Side-chain replacements in a minibinder for a bacterial heme oxygenase

The target was heme oxygenase from Bradyrhizobium: MPASDLSFPSLLMPLAAMSDDQLFAGSTNGLRDRLKAATAAAHHALDERLSQFDLTTTPHYRRFLQASAAAVLPLEQVLEQAGVGEMLCDWAGRRRAEAITTDLADLNGSVVPIELPTPPLDRPFVFGTLYVLEGSRLGAVYLLRVVTASADPRARRATRYLRHGAGQGLWRSFLERLAREPLTPDDEVRMIASARAAFAVFAKAVESA

The starting design was a 67-residue minibinder: MTEEEKAERLKELRAEFYPVRDIFYDIFELMEPIPDTDNGPQTRQYREDLEKQIAIKKALIEQFQAL

Co-folded model of the target and the binder:
């Protein structure tokens, strides 16, 4: 095996320089770590597929937004049907459906929402689905950087979805909220299944684009 | 390329790609609560670490596209 292209001490040095609060924010959430591990394969497969898009080109970026909207719109709709607004007081500020449909309008794109099976509209479903939706914010940081390098000013301006909530710590605050949710082991199994199903909705959306 | 050769090459590429992708997300998660206007030494180090991974990821993506 070739020597790791990423020096372990080099990566550890930045982590070692972090404050104790920063280092322990994720390490105190055993539930999040189990959810991450249980969904890693689905996430890897989705990111592999998404990495094939050349987002510096407007047609590919439009297809990316169309696929994203095909998953985001129905997923946000079922979250609202399940009462997510009563579970997260800041839900209105997390919604991205208007941002992405506005971006698509500017790019003359269209949306064919993925048809969802009837999920159990309960708390494990809500938090499992949110894990995937809120987690997608991390990928958006990289994608935004790629899109803003586009030669097409329309694509560079159609970034409401990717910029949504940037710098506001919405992923971290979601993880803090998840850590306080009193889930039984049976609830956790259902939450993992819901997160996997949400990844599958995104995968189907990308496949259809 | 035969389907068997393609499948073996994909397995090799995934073994290199997924760890790089995992490092991206580790860095993204560390940077997420930091304001966009921050230019301190830690943020600059994170950006440098990302640039190293971008170069590796780009080379791997090109190999995926050749399959």
């Amino acid at each position: 095996m070739p020597a790791s292209d990423l020096s372990f001490p080099s990566l550890l040095m930045p982590l070692a320089a972090m404050s104790d609060d920063q280092l322990f924010a994720g390490s105190t959430n055993g539930l999040r770590d189990r959810l991450k591990a249980a969904t890693a394969a689905a996430h890897h497969a989705l990111d592999e597929r998404l990495s094939q898009f050349d987002l510096t080109t407007t047609p590919h970026y439009r297809r990316f937004l169309q696929a994203s909207a095909a998953a985001v719109l129905p997923l946000e709709q079922v979250l609202e049907q399940a009462g997510v607004g009563e579970m997260l007081c800041d839900w209105a500020g997390r919604r991205r459906a208007e941002a992405i449909t506005t971006d698509l309008a500017d790019l003359n794109g269209s949306v064919v929402p993925i048809e969802l099976p009837t999920p159990p509209l309960d708390r494990p479903f809500v938090f499992g689905t949110l894990y995937v939706l809120e987690g997608s914010r991390l990928g958006a940081v990289y994608l935004l950087r790629v899109v803003t390098a586009s030669a097409d000013p329309r694509a560079r301006r159609a970034t409401r979805y990717l910029r949504h909530g940037a710098g506001q710590g919405l992923w971290r605050s979601f993880l803090e909220r998840l850590a306080r949710e009193p889930l039984t082991p049976d609830d956790e199994v259902r939450m993992i299944a819901s997160a996997r199903a949400a990844f599958a909705v995104f995968a189907k959306a990308v496949e259809s684009a | 390329m035969t389907e068997e050769e393609k499948a073996e090459r994909l397995k090799e590429l995934r073994a290199e790609f997924y760890p790089v992708r995992d490092i991206f997300y580790d860095i993204f998660e560390l940077m997420e609560p930091i304001p966009d206007t921050d230019n301190g030494p830690q943020t600059r180090q994170y950006r440098e670490d990302l640039e190293k991974q971008i170069a590796i990821k780009k080379a791997l993506i090109e190999q995926f596209q050749a399959l």

The site was mostly helical. It included a polar stretch from target His43 to Gln52, a more hydrophobic patch around Leu138, Val141 and Tyr142 with Arg145 beside it, and a glycine-rich loop leading to Trp171. The binder's first helix made most of the starting contacts, helped by its second.

Every structure here, and every gain, loss or neutral effect, was computed rather than measured. Each round began from the best design so far, called the parent.

1. Replacing phenylalanine 28 with glycine sharply reduced predicted affinity. Binder Phe28 had rested against target Leu138 and Tyr142, and without it the binder could not be placed reliably. Glycine offers no side chain and tends to loosen helices, which may have mattered in this parent.

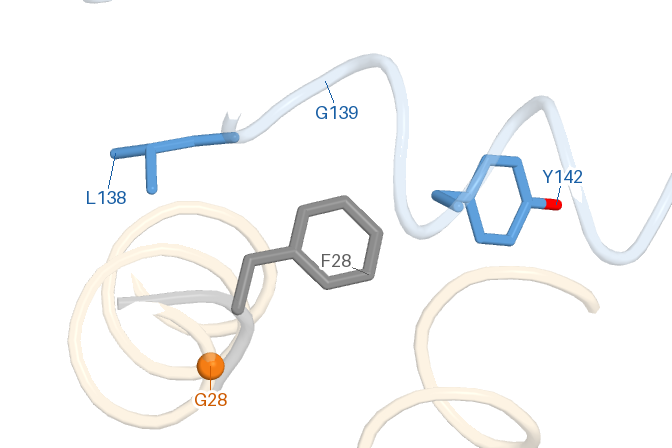
Phenylalanine 28 to glycine, with the old side chain in gray, the new residue in orange, and target Leu138, Gly139 and Tyr142 in blue. These views use one predicted model apiece and draw its polar contacts as dashes; a bond that most other predictions lack is treated as absent in the text.

2. With phenylalanine 28 to glycine and phenylalanine 64 to isoleucine together, modelled binding was far better, and this became the parent. Binder Gly28 only grazed target Leu138 and Val141, and Ile64 made less contact with target Glu48 than Phe64 had. The binder shifted, giving up some contacts while its Tyr25 gained a hydrogen bond to target His43, and its Glu29 and Met31 settled against target Leu138 and Val141. Ile64 thus rescued the glycine variant, perhaps because removing both rings allowed a different fit.

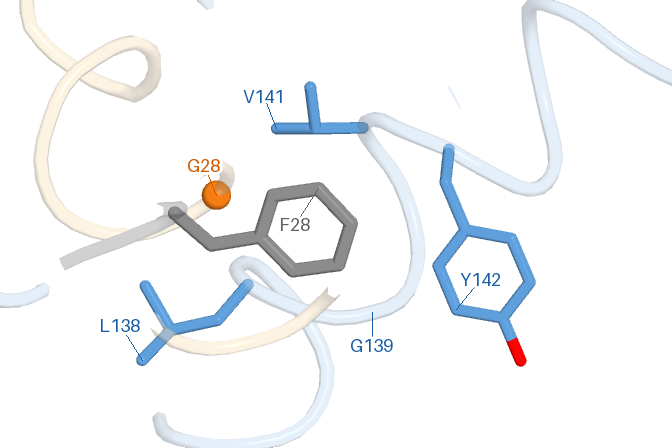
Phenylalanine 28 to glycine, beside target Leu138, Gly139, Val141 and Tyr142.

3. The variant with proline 33 to glycine and aspartate 36 to glutamate was classed as neutral for predicted affinity, so the parent stayed. Binder position 33 still brushed the target loop, and either acid at 36 formed a salt bridge with target Arg163, suggesting some freedom in side-chain length there.

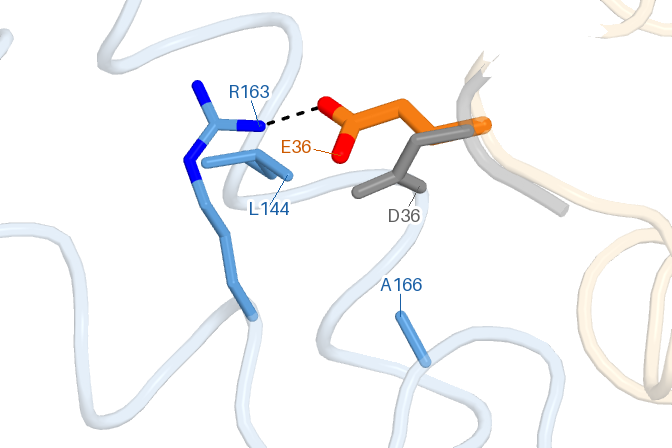
Aspartate 36 to glutamate, near target Leu144, Arg163 and Ala166.

4. The binder was changed by aspartate 22 to asparagine and aspartate 26 to valine, and a large predicted impairment followed. Binder Asp22 had hydrogen-bonded to target His44, while Asp26 had just reached target Lys36. The variant had no dependable placement, and the two effects could not be separated.

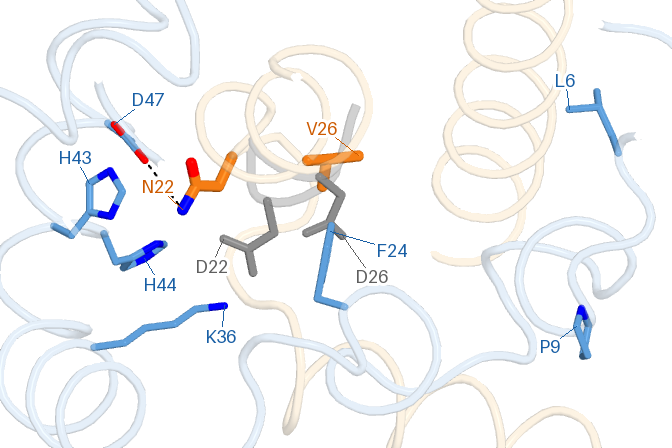
Aspartate 22 to asparagine and aspartate 26 to valine, with target residues including Lys36, His43, His44 and Asp47.

5. For aspartate 22 to asparagine with glutamine 45 to asparagine, computed binding went steeply downward. The binder's position was again uncertain. Its Gln45 had made no lasting target contact, so suspicion fell on the replacement shared with round 4. An acid may suit target His44 better than an amide, although binder Asn22 was never tried alone.

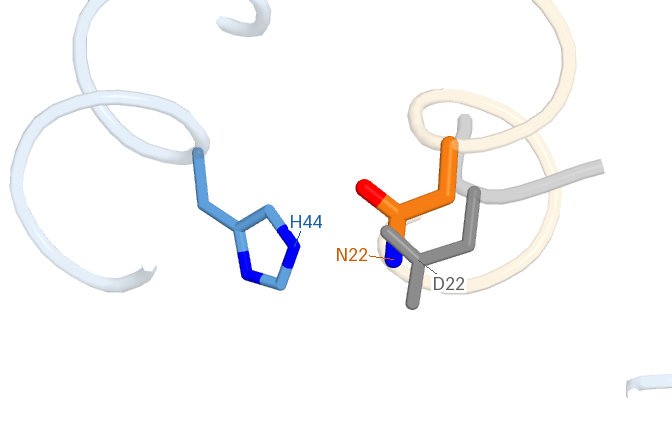
Aspartate 22 to asparagine, laid onto the parent's pose beside target His44.

6. Built into the parent, aspartate 49 to phenylalanine greatly loosened predicted binding. Binder Asp49 had no regular partner on the target, and the variant gave no trustworthy complex, so the contacts did not explain the loss.

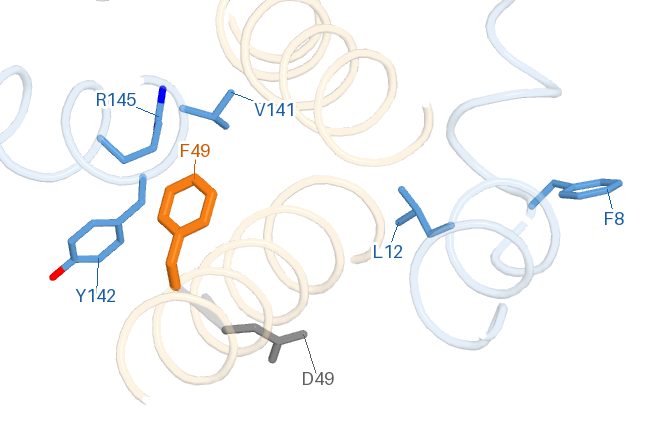
Aspartate 49 to phenylalanine, with target Phe8, Leu12, Val141, Tyr142 and Arg145.

7. The replacements tyrosine 46 to glutamate and isoleucine 64 to tryptophan strongly reduced expected affinity. The old residues had lightly touched target Met13 and Glu48, respectively, and the new ones could not be located with confidence. A large ring at binder position 64 may have undone the fit from round 2, though the added charge could also have contributed.

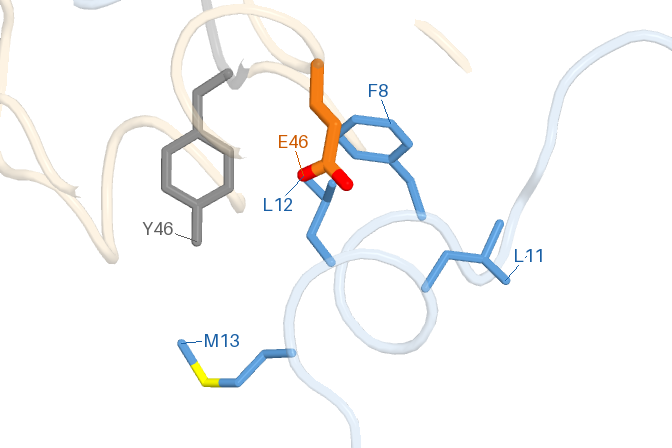
Tyrosine 46 to glutamate, overlaid on the parent's pose near target Phe8, Leu11, Leu12 and Met13.

8. Under isoleucine 61 to histidine, modelled binding was far worse. Binder Ile61 had lain against target Ser51 and Gln52, whereas histidine kept only Ser51. Binder Phe17 also lost contact with target Glu48 and Ser51, and binder Asp22 lost its hydrogen bond. The polar ring probably fitted poorly enough to disturb the neighboring helix.

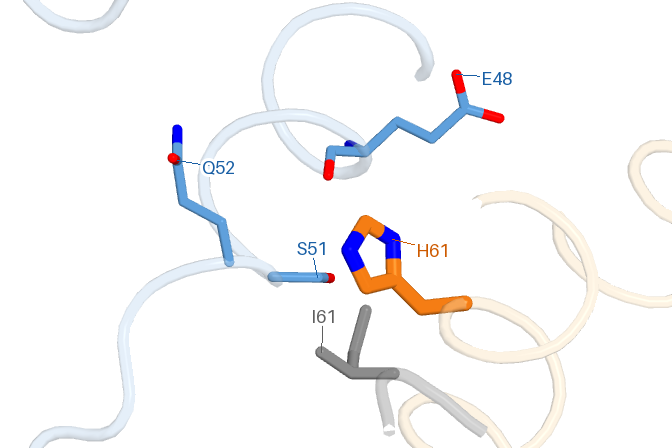
Isoleucine 61 to histidine, beside target Glu48, Ser51 and Gln52.

9. Glutamate 51 to aspartate was classed as affinity-enhancing in the prediction and was carried forward. The shorter acid kept the salt bridge to target Arg145, and binder Ile54 now packed against that arginine too. Removing one methylene may have drawn the arginine closer to the second helix.

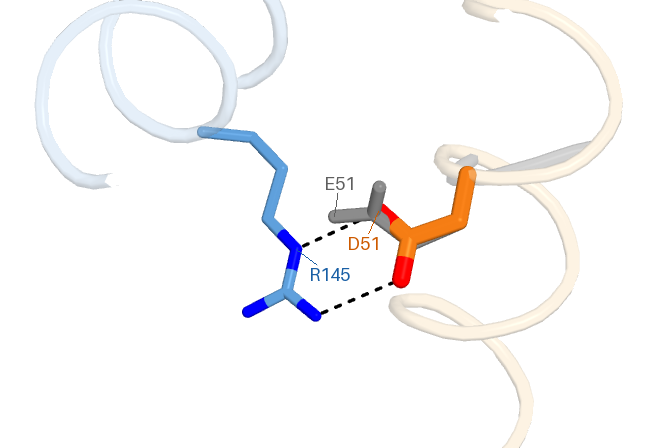
Glutamate 51 to aspartate, with target Arg145.

10. The binder received glutamate 32 to serine and glutamine 65 to asparagine, with no net effect on computed binding, and the parent was retained. Serine gave up packing against target Leu138, Gly169 and Trp171, and binder Asp22 lost its hydrogen bond. New backbone hydrogen bonds, from binder Ser32 to target Gly169 and binder Ile34 to target Gly167, may have compensated. Either amide at 65 bonded to target Gln52.

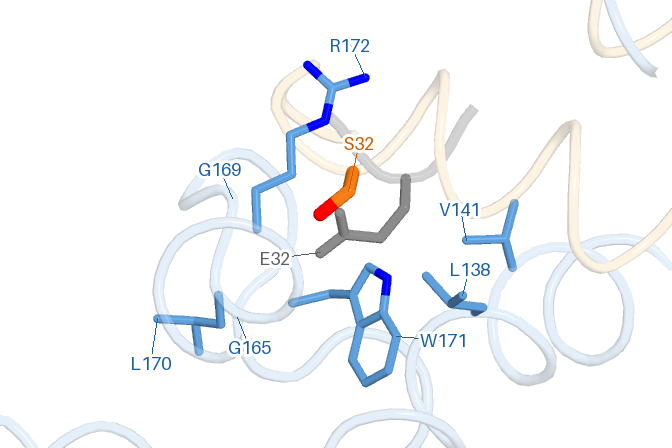
Glutamate 32 to serine, with target residues including Leu138, Gly169, Leu170 and Trp171.

11. For binder glutamate 48 to lysine, predicted binding moved neither up nor down, and the parent stayed. Neither side chain engaged the target consistently, which probably explained why reversing the charge mattered so little.

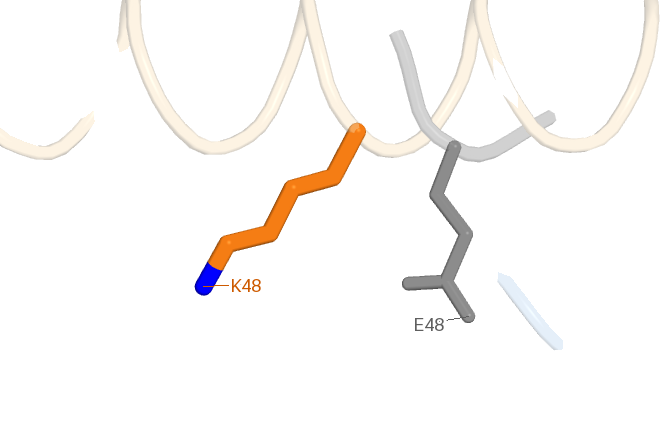
Binder glutamate 48 to lysine, with no target residue near enough to draw.

12. Introduced into the parent, arginine 14 to leucine and arginine 47 to valine loosened modelled binding severely. Binder Arg14 had formed a salt bridge with target Glu48, while binder Arg47 had leaned on target Arg145 despite their like charges. No reliable arrangement emerged. Losing either contact may have outweighed any relief from repulsion.

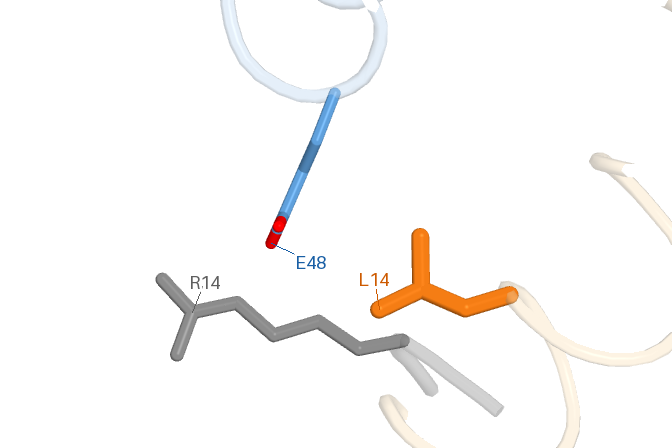
Arginine 14 to leucine, beside target Glu48.

13. The replacements arginine 21 to isoleucine and glutamate 32 to glutamine enhanced predicted affinity, and both entered the parent. Binder Ile21 stayed against target His44 and Asp47 but lacked arginine's salt bridge and hydrogen bonds. Binder Gln32 kept the bonds to target Gly167 and Leu170 and traded packing against Trp171 for a bond to its backbone. Neutral side chains may have been cheaper to bury, but neither replacement was isolated.

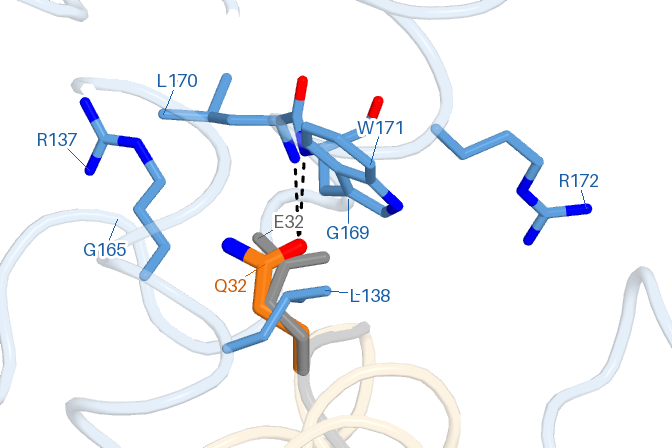
Glutamate 32 to glutamine, with target residues including Leu138, Gly169, Leu170 and Trp171.

14. With tyrosine 18 to asparagine and isoleucine 21 to threonine, expected binding was essentially unaffected, and neither was kept. Binder Asn18 still met target His44 but lost tyrosine's hydrogen bond to target Glu48. Binder Thr21 kept its packing and added a hydrogen bond to target Asp47, which also gained a salt bridge from binder Lys57.

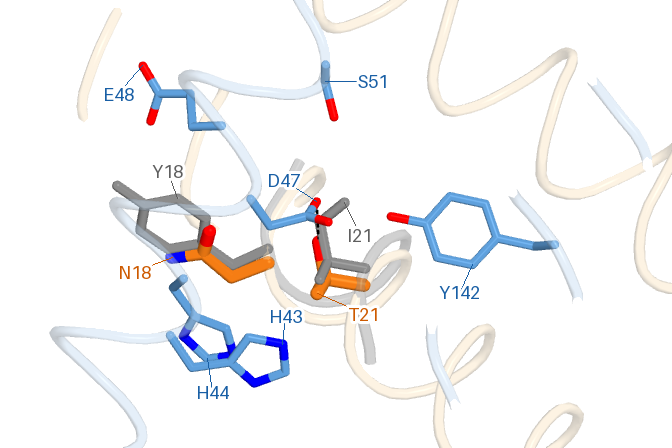
Tyrosine 18 to asparagine and isoleucine 21 to threonine, with target residues including His43, His44, Asp47 and Glu48.

15. Tyrosine 18 to asparagine with glycine 40 to isoleucine was predicted to be affinity-neutral, leaving the parent in place. Binder position 40 had no stable target contact either way. Asn18 again kept target His44 and lost Glu48, suggesting that tyrosine's hydrogen bond was dispensable.

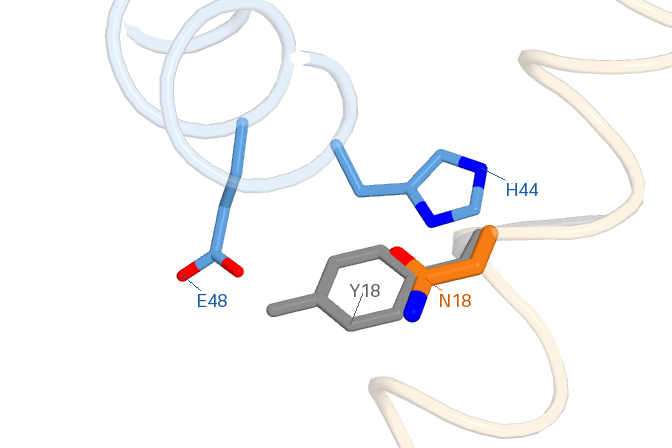
Tyrosine 18 to asparagine, beside target His44 and Glu48.

16. Placed in the parent, proline 33 to leucine and lysine 57 to isoleucine greatly weakened computed binding. Binder Leu33 only skimmed the region around the target loop, and Ile57 lost lysine's hydrogen bond to target Ser51. The binder shifted, separating its Ile21 from target His44 and its Tyr25 from target Gly139. New contacts elsewhere apparently failed to compensate.

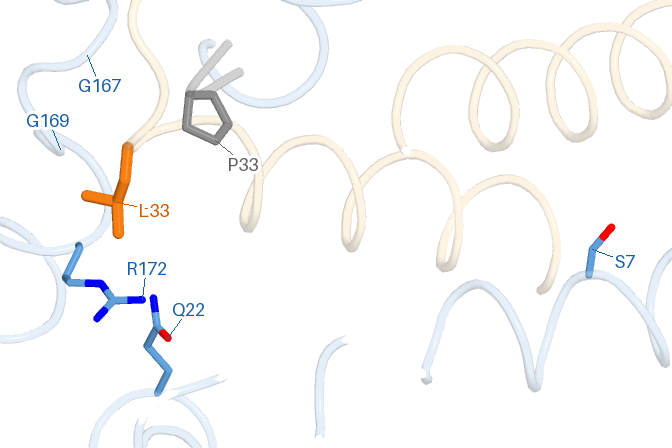
Proline 33 to leucine, with target residues including Gly167, Gly169 and Arg172.

The best design came from round 13 and carried Ile21, Gly28, Gln32, Asp51 and Ile64. Its predicted binding was far better than the start's, and its interface was modelled with confidence.

Its sequence was: MTEEEKAERLKELRAEFYPVIDIFYDIGELMQPIPDTDNGPQTRQYREDLDKQIAIKKALIEQIQAL

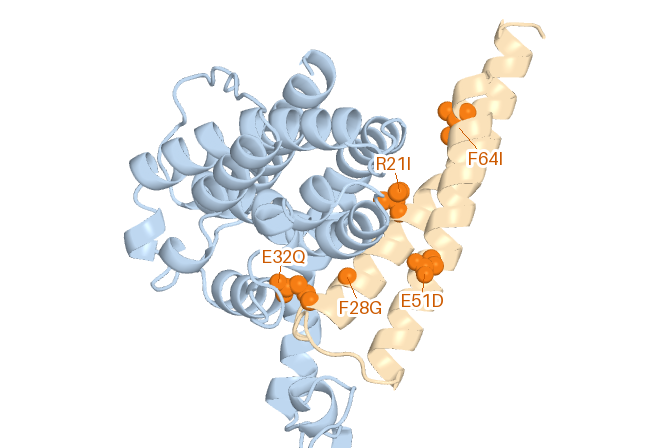
The whole final complex, with the target pale blue, the binder pale orange, and side chains that differ from the start as orange spheres.

Along the target's polar stretch, the predictions favored designs with binder Arg14 paired with target Glu48, binder Asp22 near target His44, and binder Tyr25 bonded to target His43 and Asp47. Binder Phe17, Lys57 and Ile61 gathered around target Ser51. Binder position 21 did not need a charge, and 18 tolerated a small amide.

Across the rest of the site, they favored binder Gly28 together with Ile64, which left hydrophobic binder Phe24 and Met31 against target Tyr142 and Val141. They also favored a short acid at binder 51 for target Arg145, and retained acids at 29 and 36 for target Arg32 and Arg163, along with a polar residue at 32 bonding to the target's backbone.

The predictions argued against binder Gly28 with a bulky aromatic at 64, histidine at 61 and phenylalanine at 49. Removing the binder's charges at 14, 22 or 57 also looked risky, though that evidence came only from paired replacements.